Interviewer: The starting design is an 85-residue minibinder: QFIFAALAGTFSEEEQRFAAQIAKYFRKNGDGLLDPDDPNDAEFADIFIDALEDGNRAAEYAYYYITSSPRNREFLREQRERLLQ

Its target is a polymerase beta nucleotidyltransferase domain-containing protein from Bacillota: MNFGLKDEDLDELNNLFGRYPEVEKVIIFGSRAMGNYKKGSDVDLAITGKEVTQETINQINYWLNEESSMPYFFDVIQYEQISNESLKQHIEENGYSLPLY

A model of the two together, with the target as the first chain:
Amino acid sequence: MNFGLKDEDLDELNNLFGRYPEVEKVIIFGSRAMGNYKKGSDVDLAITGKEVTQETINQINYWLNEESSMPYFFDVIQYEQISNESLKQHIEENGYSLPLY
Amino acid sequence: QFIFAALAGTFSEEEQRFAAQIAKYFRKNGDGLLDPDDPNDAEFADIFIDALEDGNRAAEYAYYYITSSPRNREFLREQRERLLQ
Repeated sequence: MNFGLKDEDLDELNNLFGRYPEVEKVIIFGSRAMGNYKKGSDVDLAITGKEVTQETINQINYWLNEESSMPYFFDVIQYEQISNESLKQHIEENGYSLPLY
Repeated sequence: QFIFAALAGTFSEEEQRFAAQIAKYFRKNGDGLLDPDDPNDAEFADIFIDALEDGNRAAEYAYYYITSSPRNREFLREQRERLLQ
């Protein structure tokens, strides 16, 4: 399952997240995880890790949305900071962990 | 790029996000030309055409600037034909 992303996209994500050892898991959720996405749908990612900080999240969001050549909007959130329980449950029930090295 | 930022206040959330994607491509493509052999540019073109068909206003405003290049116009025309077949 590739969530409507090219192999090159997934490789780029893995290379990026590999630069952040505090990132323990990256979970894709939302329409791409449920299979009801359009080509232009957002890429919704939830990041876990006990040493992940807001700076971690800010840097990843910046790179994906401002520096990467991938033509998608990325919405990257920190799983541990989610206060909306319905969103947490959605991610737990419908999210897929991306393979990291 | 500044045009899209100036219009963002009137755009929906979806339109604002797509405006940001367009701005990223202008920022990264210094000559403003889409390369049919670049998989990211081809995917962007497909996404752009779908947004035009959906009436996305960021795409509609950007169309004028993107197709001022005959090369981009021909590329988008070819991609649209493939998508509409």

How does the binder sit?

Designer: All the structures and outcomes here are computed predictions, with no experimental check. Binder helices 2 and 3 lie against the target loop carrying P71, Y72 and F73, and the binder's Q21, Y25, N40, E43, F44 and I47 gather around that proline. Salt bridges surround this patch. On helix 2, R17, R27 and K28 pair with target D42, E66 and E67, while K24 hydrogen-bonds to the target backbone. On helix 3, E43 and D46 pair with target K39, and D54 with target K38.

Interviewer: Each step mutates the best design so far, the parent. What do K28R and D50E do?

Designer: They are predicted to improve binding, and both carry forward. Position 28 trades its salt bridge and backbone hydrogen bond with target E67 for contact with target S69. Where D50 only grazes target K39, E50 lies against target K38 and K39 and hydrogen-bonds to the backbone of K39 and G40. Glutamate's extra reach may outweigh the losses, which include E43's salt bridge, but neither mutation is isolated.

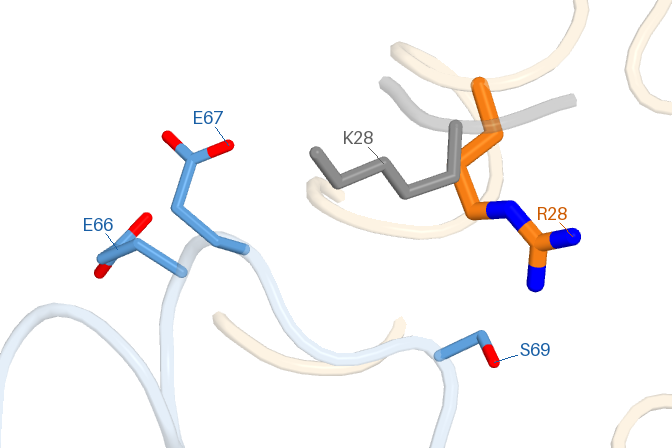
K28R beside target E66, E67 and S69, with the old side chain gray, the new one orange and target residues blue. These views use one predicted model apiece and draw its polar contacts as dashes; the text follows the consensus of the predictions, so the two can differ.

Interviewer: What about I47Y, on helix 3?

Designer: It is predicted to impair binding severely. I47 nestles among target K39, G40, P71 and Y72, where two loops meet. With tyrosine, no reliable arrangement of the complex emerges, probably because the long, polar-tipped ring cannot fit that space.

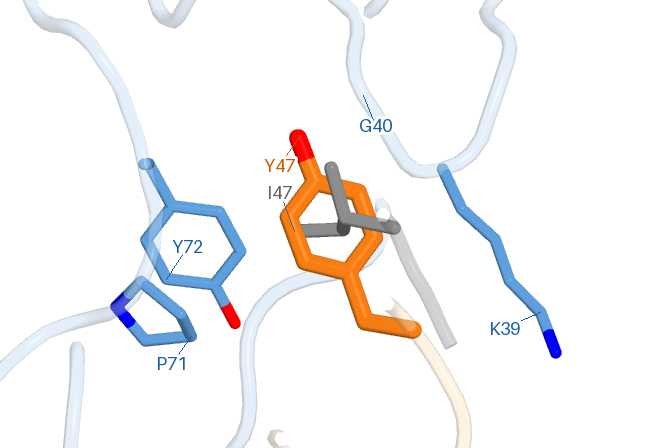
I47Y with target K39, G40, P71 and Y72.

Interviewer: And R17Y with E50V?

Designer: The pair underperforms badly in silico, leaving the binder's placement uncertain. Tyrosine cannot reproduce R17's salt bridge to target D42, and valine cannot accept the hydrogen bonds that E50 takes from the target backbone. Either loss could be responsible.

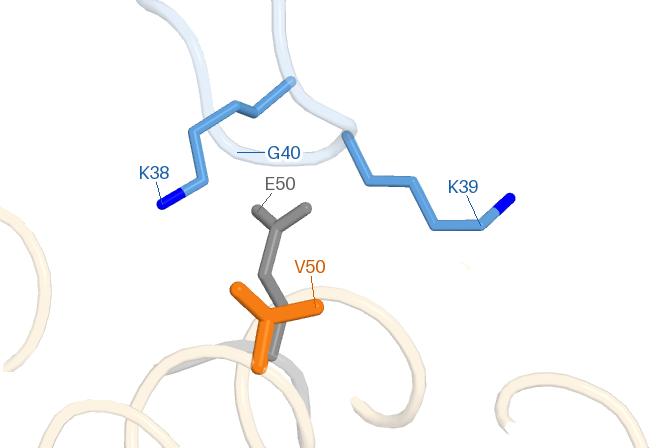
E50V laid onto the parent's pose, with target K38, K39 and G40.

Interviewer: How do K24Y and N40W fare?

Designer: They are predicted to destabilize the complex greatly. In the parent, K24 hydrogen-bonds to the backbone of target S68 and M70, and N40 to target K6 and S69. The variant has no dependable pose, so I can only infer that a bulky aromatic ring suits at least one of these polar sites poorly.

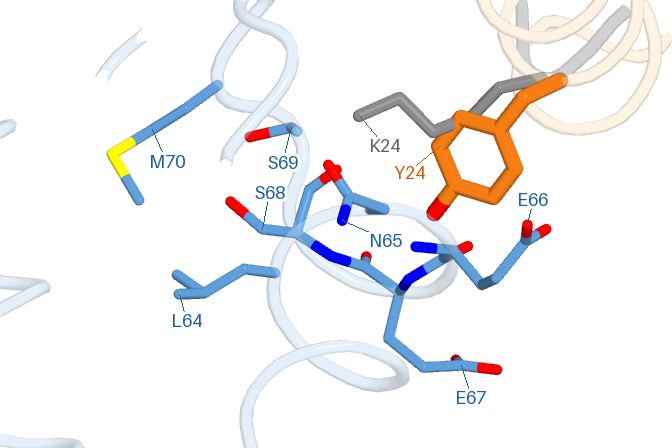
K24Y laid onto the parent's pose, with target L64 through M70.

Interviewer: What happens with F44W and D54Q, both on helix 3?

Designer: That variant is predicted to bind more weakly. Tryptophan still rests on target P71, as phenylalanine does, but neutral Q54 loses the salt bridge to target K38 and hardly meets it. The binder's K24 also shifts its backbone hydrogen bonding from target S68 and M70 to N65. The cost could come from the lost charge or the larger ring.

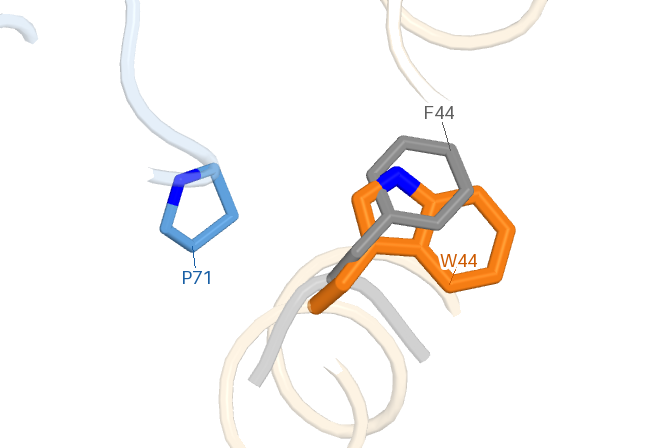
F44W with target P71.

Interviewer: And R17S together with L83K?

Designer: This step underperforms the parent in silico. Serine is short and neutral, so it gives up arginine's salt bridge to target D42 and its contact with target F73. On helix 5, L83 only brushes target K39, and K83 makes no lasting contact. The binder's D46 also loses its salt bridge. Position 17 seems the likelier cause, though the pair leaves that open.

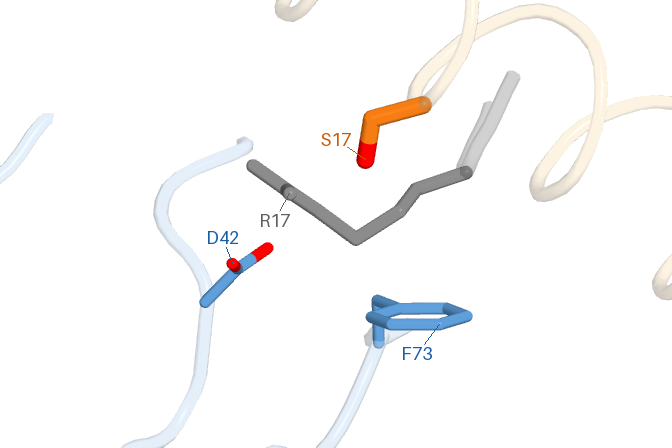
R17S with target D42 and F73.

Interviewer: What comes of R27E and E50D?

Designer: Binding is predicted to be much weaker, and no trustworthy pose appears. R27E puts a negative charge where arginine pairs with target E66, inviting repulsion. E50D restores the shorter acid, which doesn't bond to the target backbone in the starting design. Both could contribute.

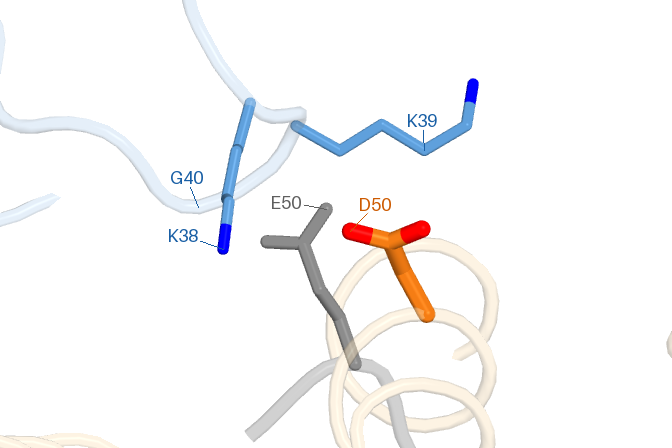
E50D with target K38, K39 and G40.

Interviewer: How about Q21V and D54E?

Designer: They are predicted to stabilize the complex, and this becomes the parent. Q21 hydrogen-bonds to the backbone of target Y72, whereas valine sits against target P71, Y72 and F73, a plausible match of nonpolar surfaces. E54 keeps the salt bridge to target K38 and adds close contact with it. Elsewhere in the binder, E14 gains a salt bridge to that same lysine, while D46 loses its own to target K39.

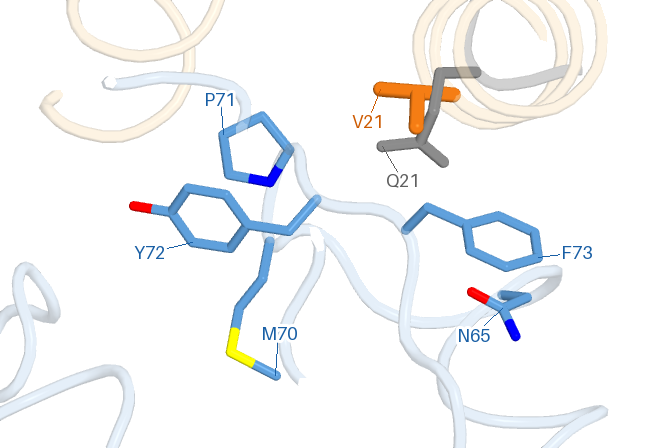
Q21V with target N65, M70, P71, Y72 and F73.

Interviewer: What do K24Q and R28L do on helix 2?

Designer: They are predicted to impair binding sharply, with no well-defined complex. The parent's K24 now hydrogen-bonds to the backbone of target L64, M70 and Y72. Lysine's charged tip suits a cluster of carbonyl oxygens, and shorter, neutral glutamine is probably a poor substitute. Leucine also replaces the arginine touching target S69, so the blame may be shared.

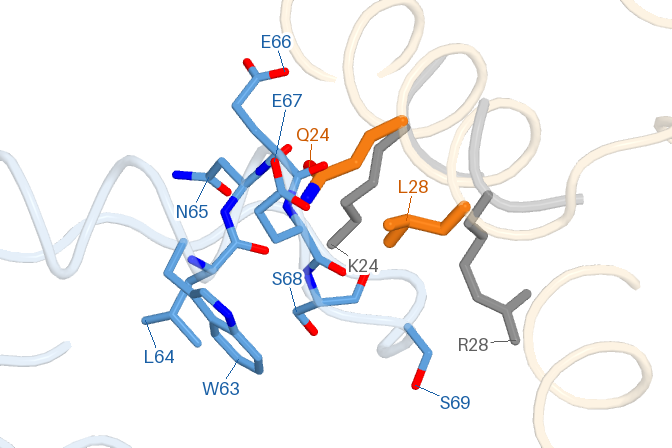
K24Q and R28L laid onto the parent's pose, with target W63 through S69.

Interviewer: And E43K with E50H?

Designer: In silico, that underperforms by a wide margin, and the binder finds no convincing position. E43 lies against target P71 and Y72, and E50 holds the backbone of target K39 and G40. Removing both acids and adding a positive charge may set helix 3 against the target's nearby lysines.

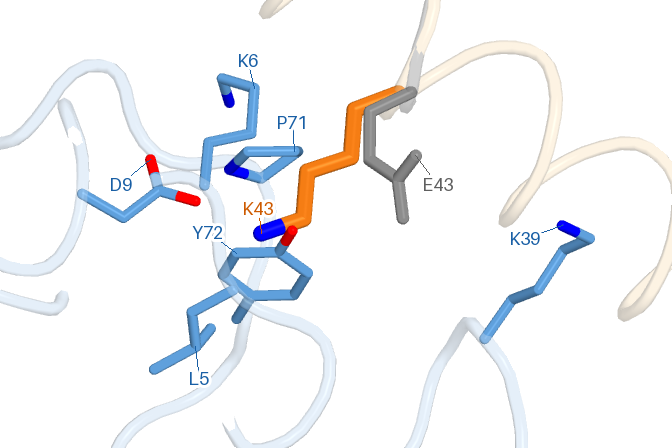
E43K laid onto the parent's pose, with target residues including K6, K39, P71 and Y72.

Interviewer: What about Y61E and I66L, on helix 4?

Designer: The variant is predicted to bind more tightly, so both are kept. Neither position has a steady hold on the target before or after, and the binder's Y25 loses contact with target P71. The contacts don't explain the gain.

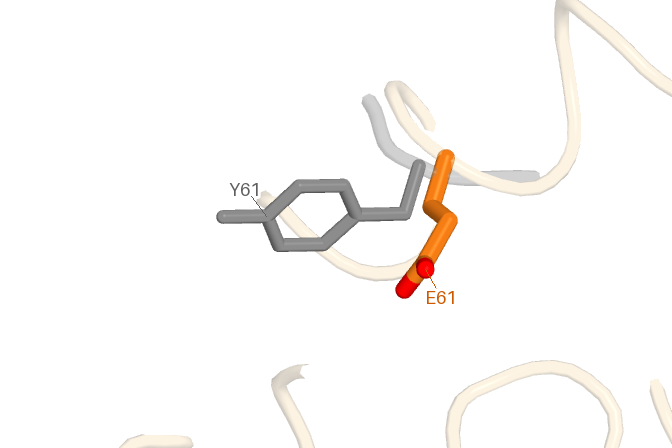
Y61E, with no target residue near enough to draw.

Interviewer: How does the step with I22V and E43L turn out?

Designer: It is predicted to destabilize the complex. Position 22 stays out of steady contact. L43 keeps touching target P71 and Y72 and adds target K39, but E50 loses its hold on that lysine, including the backbone hydrogen bond, and the binder's P39 leaves target K6. The new nonpolar contact may not repay those losses.

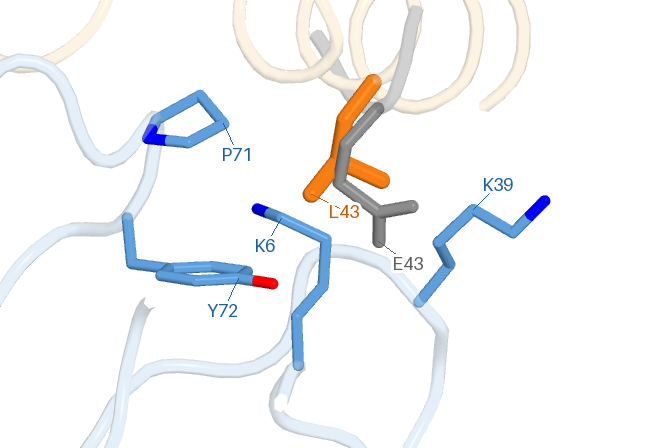
E43L with target K6, K39, P71 and Y72.

Interviewer: And F11M, in a binder loop?

Designer: Predicted binding is essentially unchanged, and the parent stays. Neither side chain engages the target consistently, which fits a neutral exchange of hydrophobic residues.

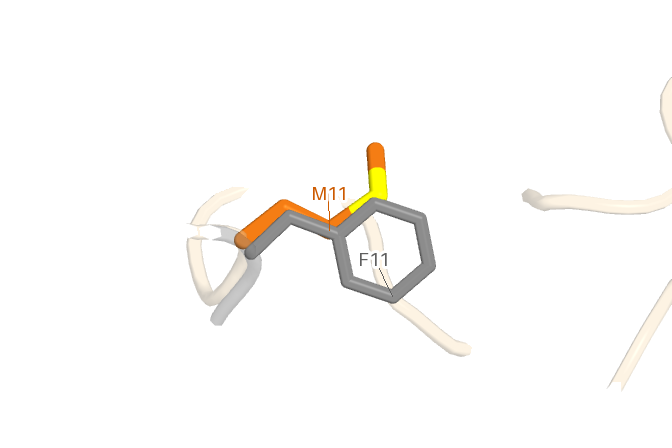
F11M, with no target residue near enough to draw.

Interviewer: What does N40R do?

Designer: It underperforms in silico. Arginine forms salt bridges with target D9 and E12 and still hydrogen-bonds to target S69. However, it gives up asparagine's hydrogen bonds to target K6 and the S69 backbone, along with contact with target P71. The binder's P39, E43 and D46 also lose contacts, and E43 ends up near the like-charged target D9. The longer side chain seems to gain its salt bridges at the expense of the surrounding fit.

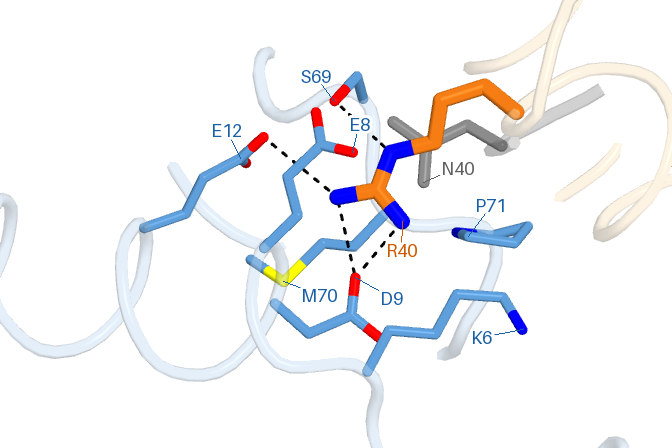
N40R with target K6, E8, D9, E12, S69, M70 and P71.

Interviewer: And F44D?

Designer: A large loss of binding is predicted, with no credible docked arrangement. F44 lies on target P71, and aromatic faces pair well with proline rings. Aspartate probably fails by removing that surface and putting a charge against a nonpolar patch.

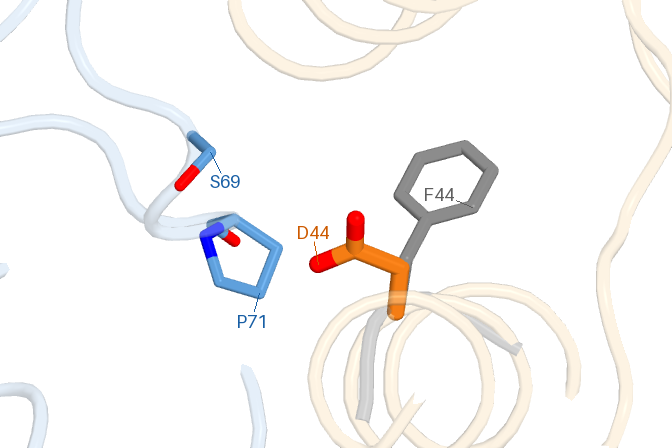
F44D laid onto the parent's pose, with target S69 and P71.

Interviewer: What happens with E54D?

Designer: It performs about like the parent in silico, so E54 stays. Aspartate makes less contact with target K38 but retains the salt bridge, suggesting that length matters little here. This also points to Q21V as the source of their earlier joint gain, although the background has since changed.

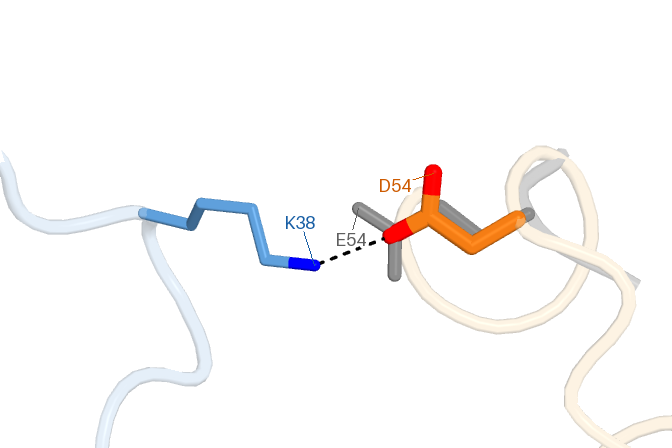
E54D with target K38.

Interviewer: How about F48L, on helix 3?

Designer: It outperforms the parent in silico and is carried forward. Neither residue keeps contact with the target, so the interface offers no explanation. An effect on the binder's own packing is possible.

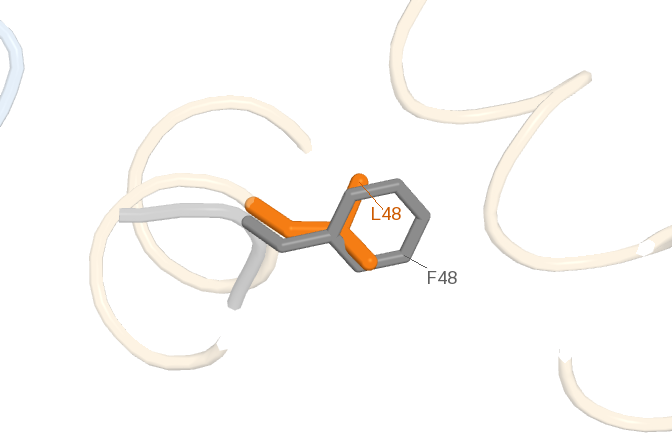
F48L, with no target residue near enough to draw.

Interviewer: And N40D with F44Y?

Designer: That variant is predicted to bind far more weakly. D40 gains a salt bridge to target K6 but loses asparagine's hydrogen bonds to target S69 and its contact with target P71. Y44 only skims that proline, and the binder's P39 and E43 lose contact with target K6 and Y72, respectively. These small chemical changes appear to loosen the grip on the loop, though their shares can't be separated.

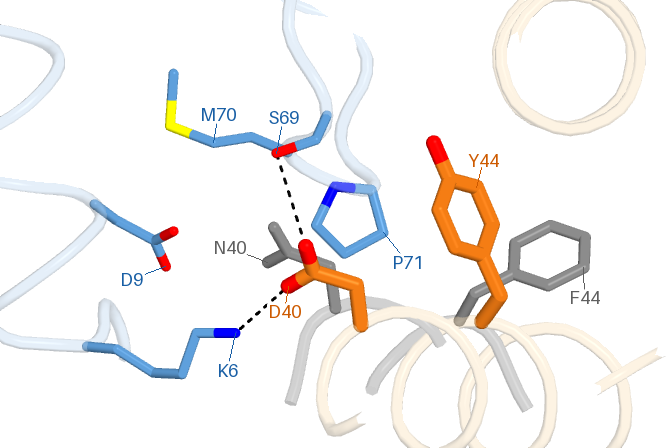
N40D and F44Y with target K6, D9, S69, M70 and P71.

Interviewer: Which design is best overall?

Designer: The one carrying Q21V, K28R, F48L, D50E, D54E, Y61E and I66L: QFIFAALAGTFSEEEQRFAAVIAKYFRRNGDGLLDPDDPNDAEFADILIEALEEGNRAAEEAYYYLTSSPRNREFLREQRERLLQ

It is predicted to bind far more tightly than the starting design, and its interface is modelled with confidence.

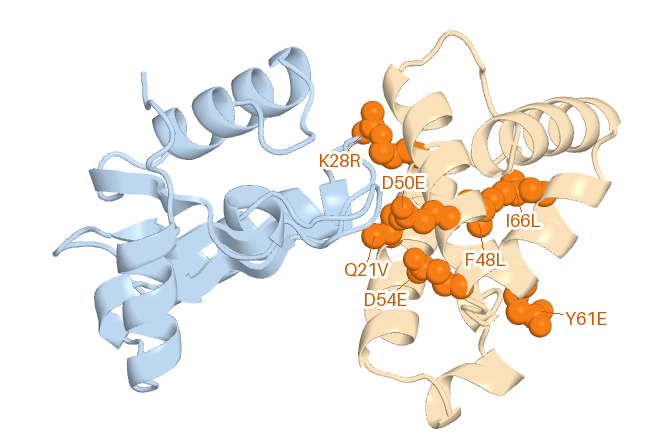
The final complex, with the target pale blue, the binder pale orange and side chains that differ from the start as orange spheres.

Interviewer: So what does this target want from a binder?

Designer: The predictions favor a close nonpolar fit around target P71, Y72 and F73, supplied by the binder's V21, F44 and I47. Beside that patch, they favor side chains that hydrogen-bond to the target backbone: lysine at 24, asparagine at 40 and glutamate at 50. Around the edge they favor complementary charges, with R17 and R27 facing target D42 and E66, and acids at 14, 46 and 54 facing target K38 and K39. Either acid serves at 54.

The clearest things to avoid in the binder come from single mutations: tyrosine at 47, aspartate at 44 and arginine at 40. Paired mutations also caution, less directly, against removing the charges at 17, 24, 27, 43, 50 and 54. An added salt bridge does not guarantee better predicted binding, especially when it disturbs the fit around target P71.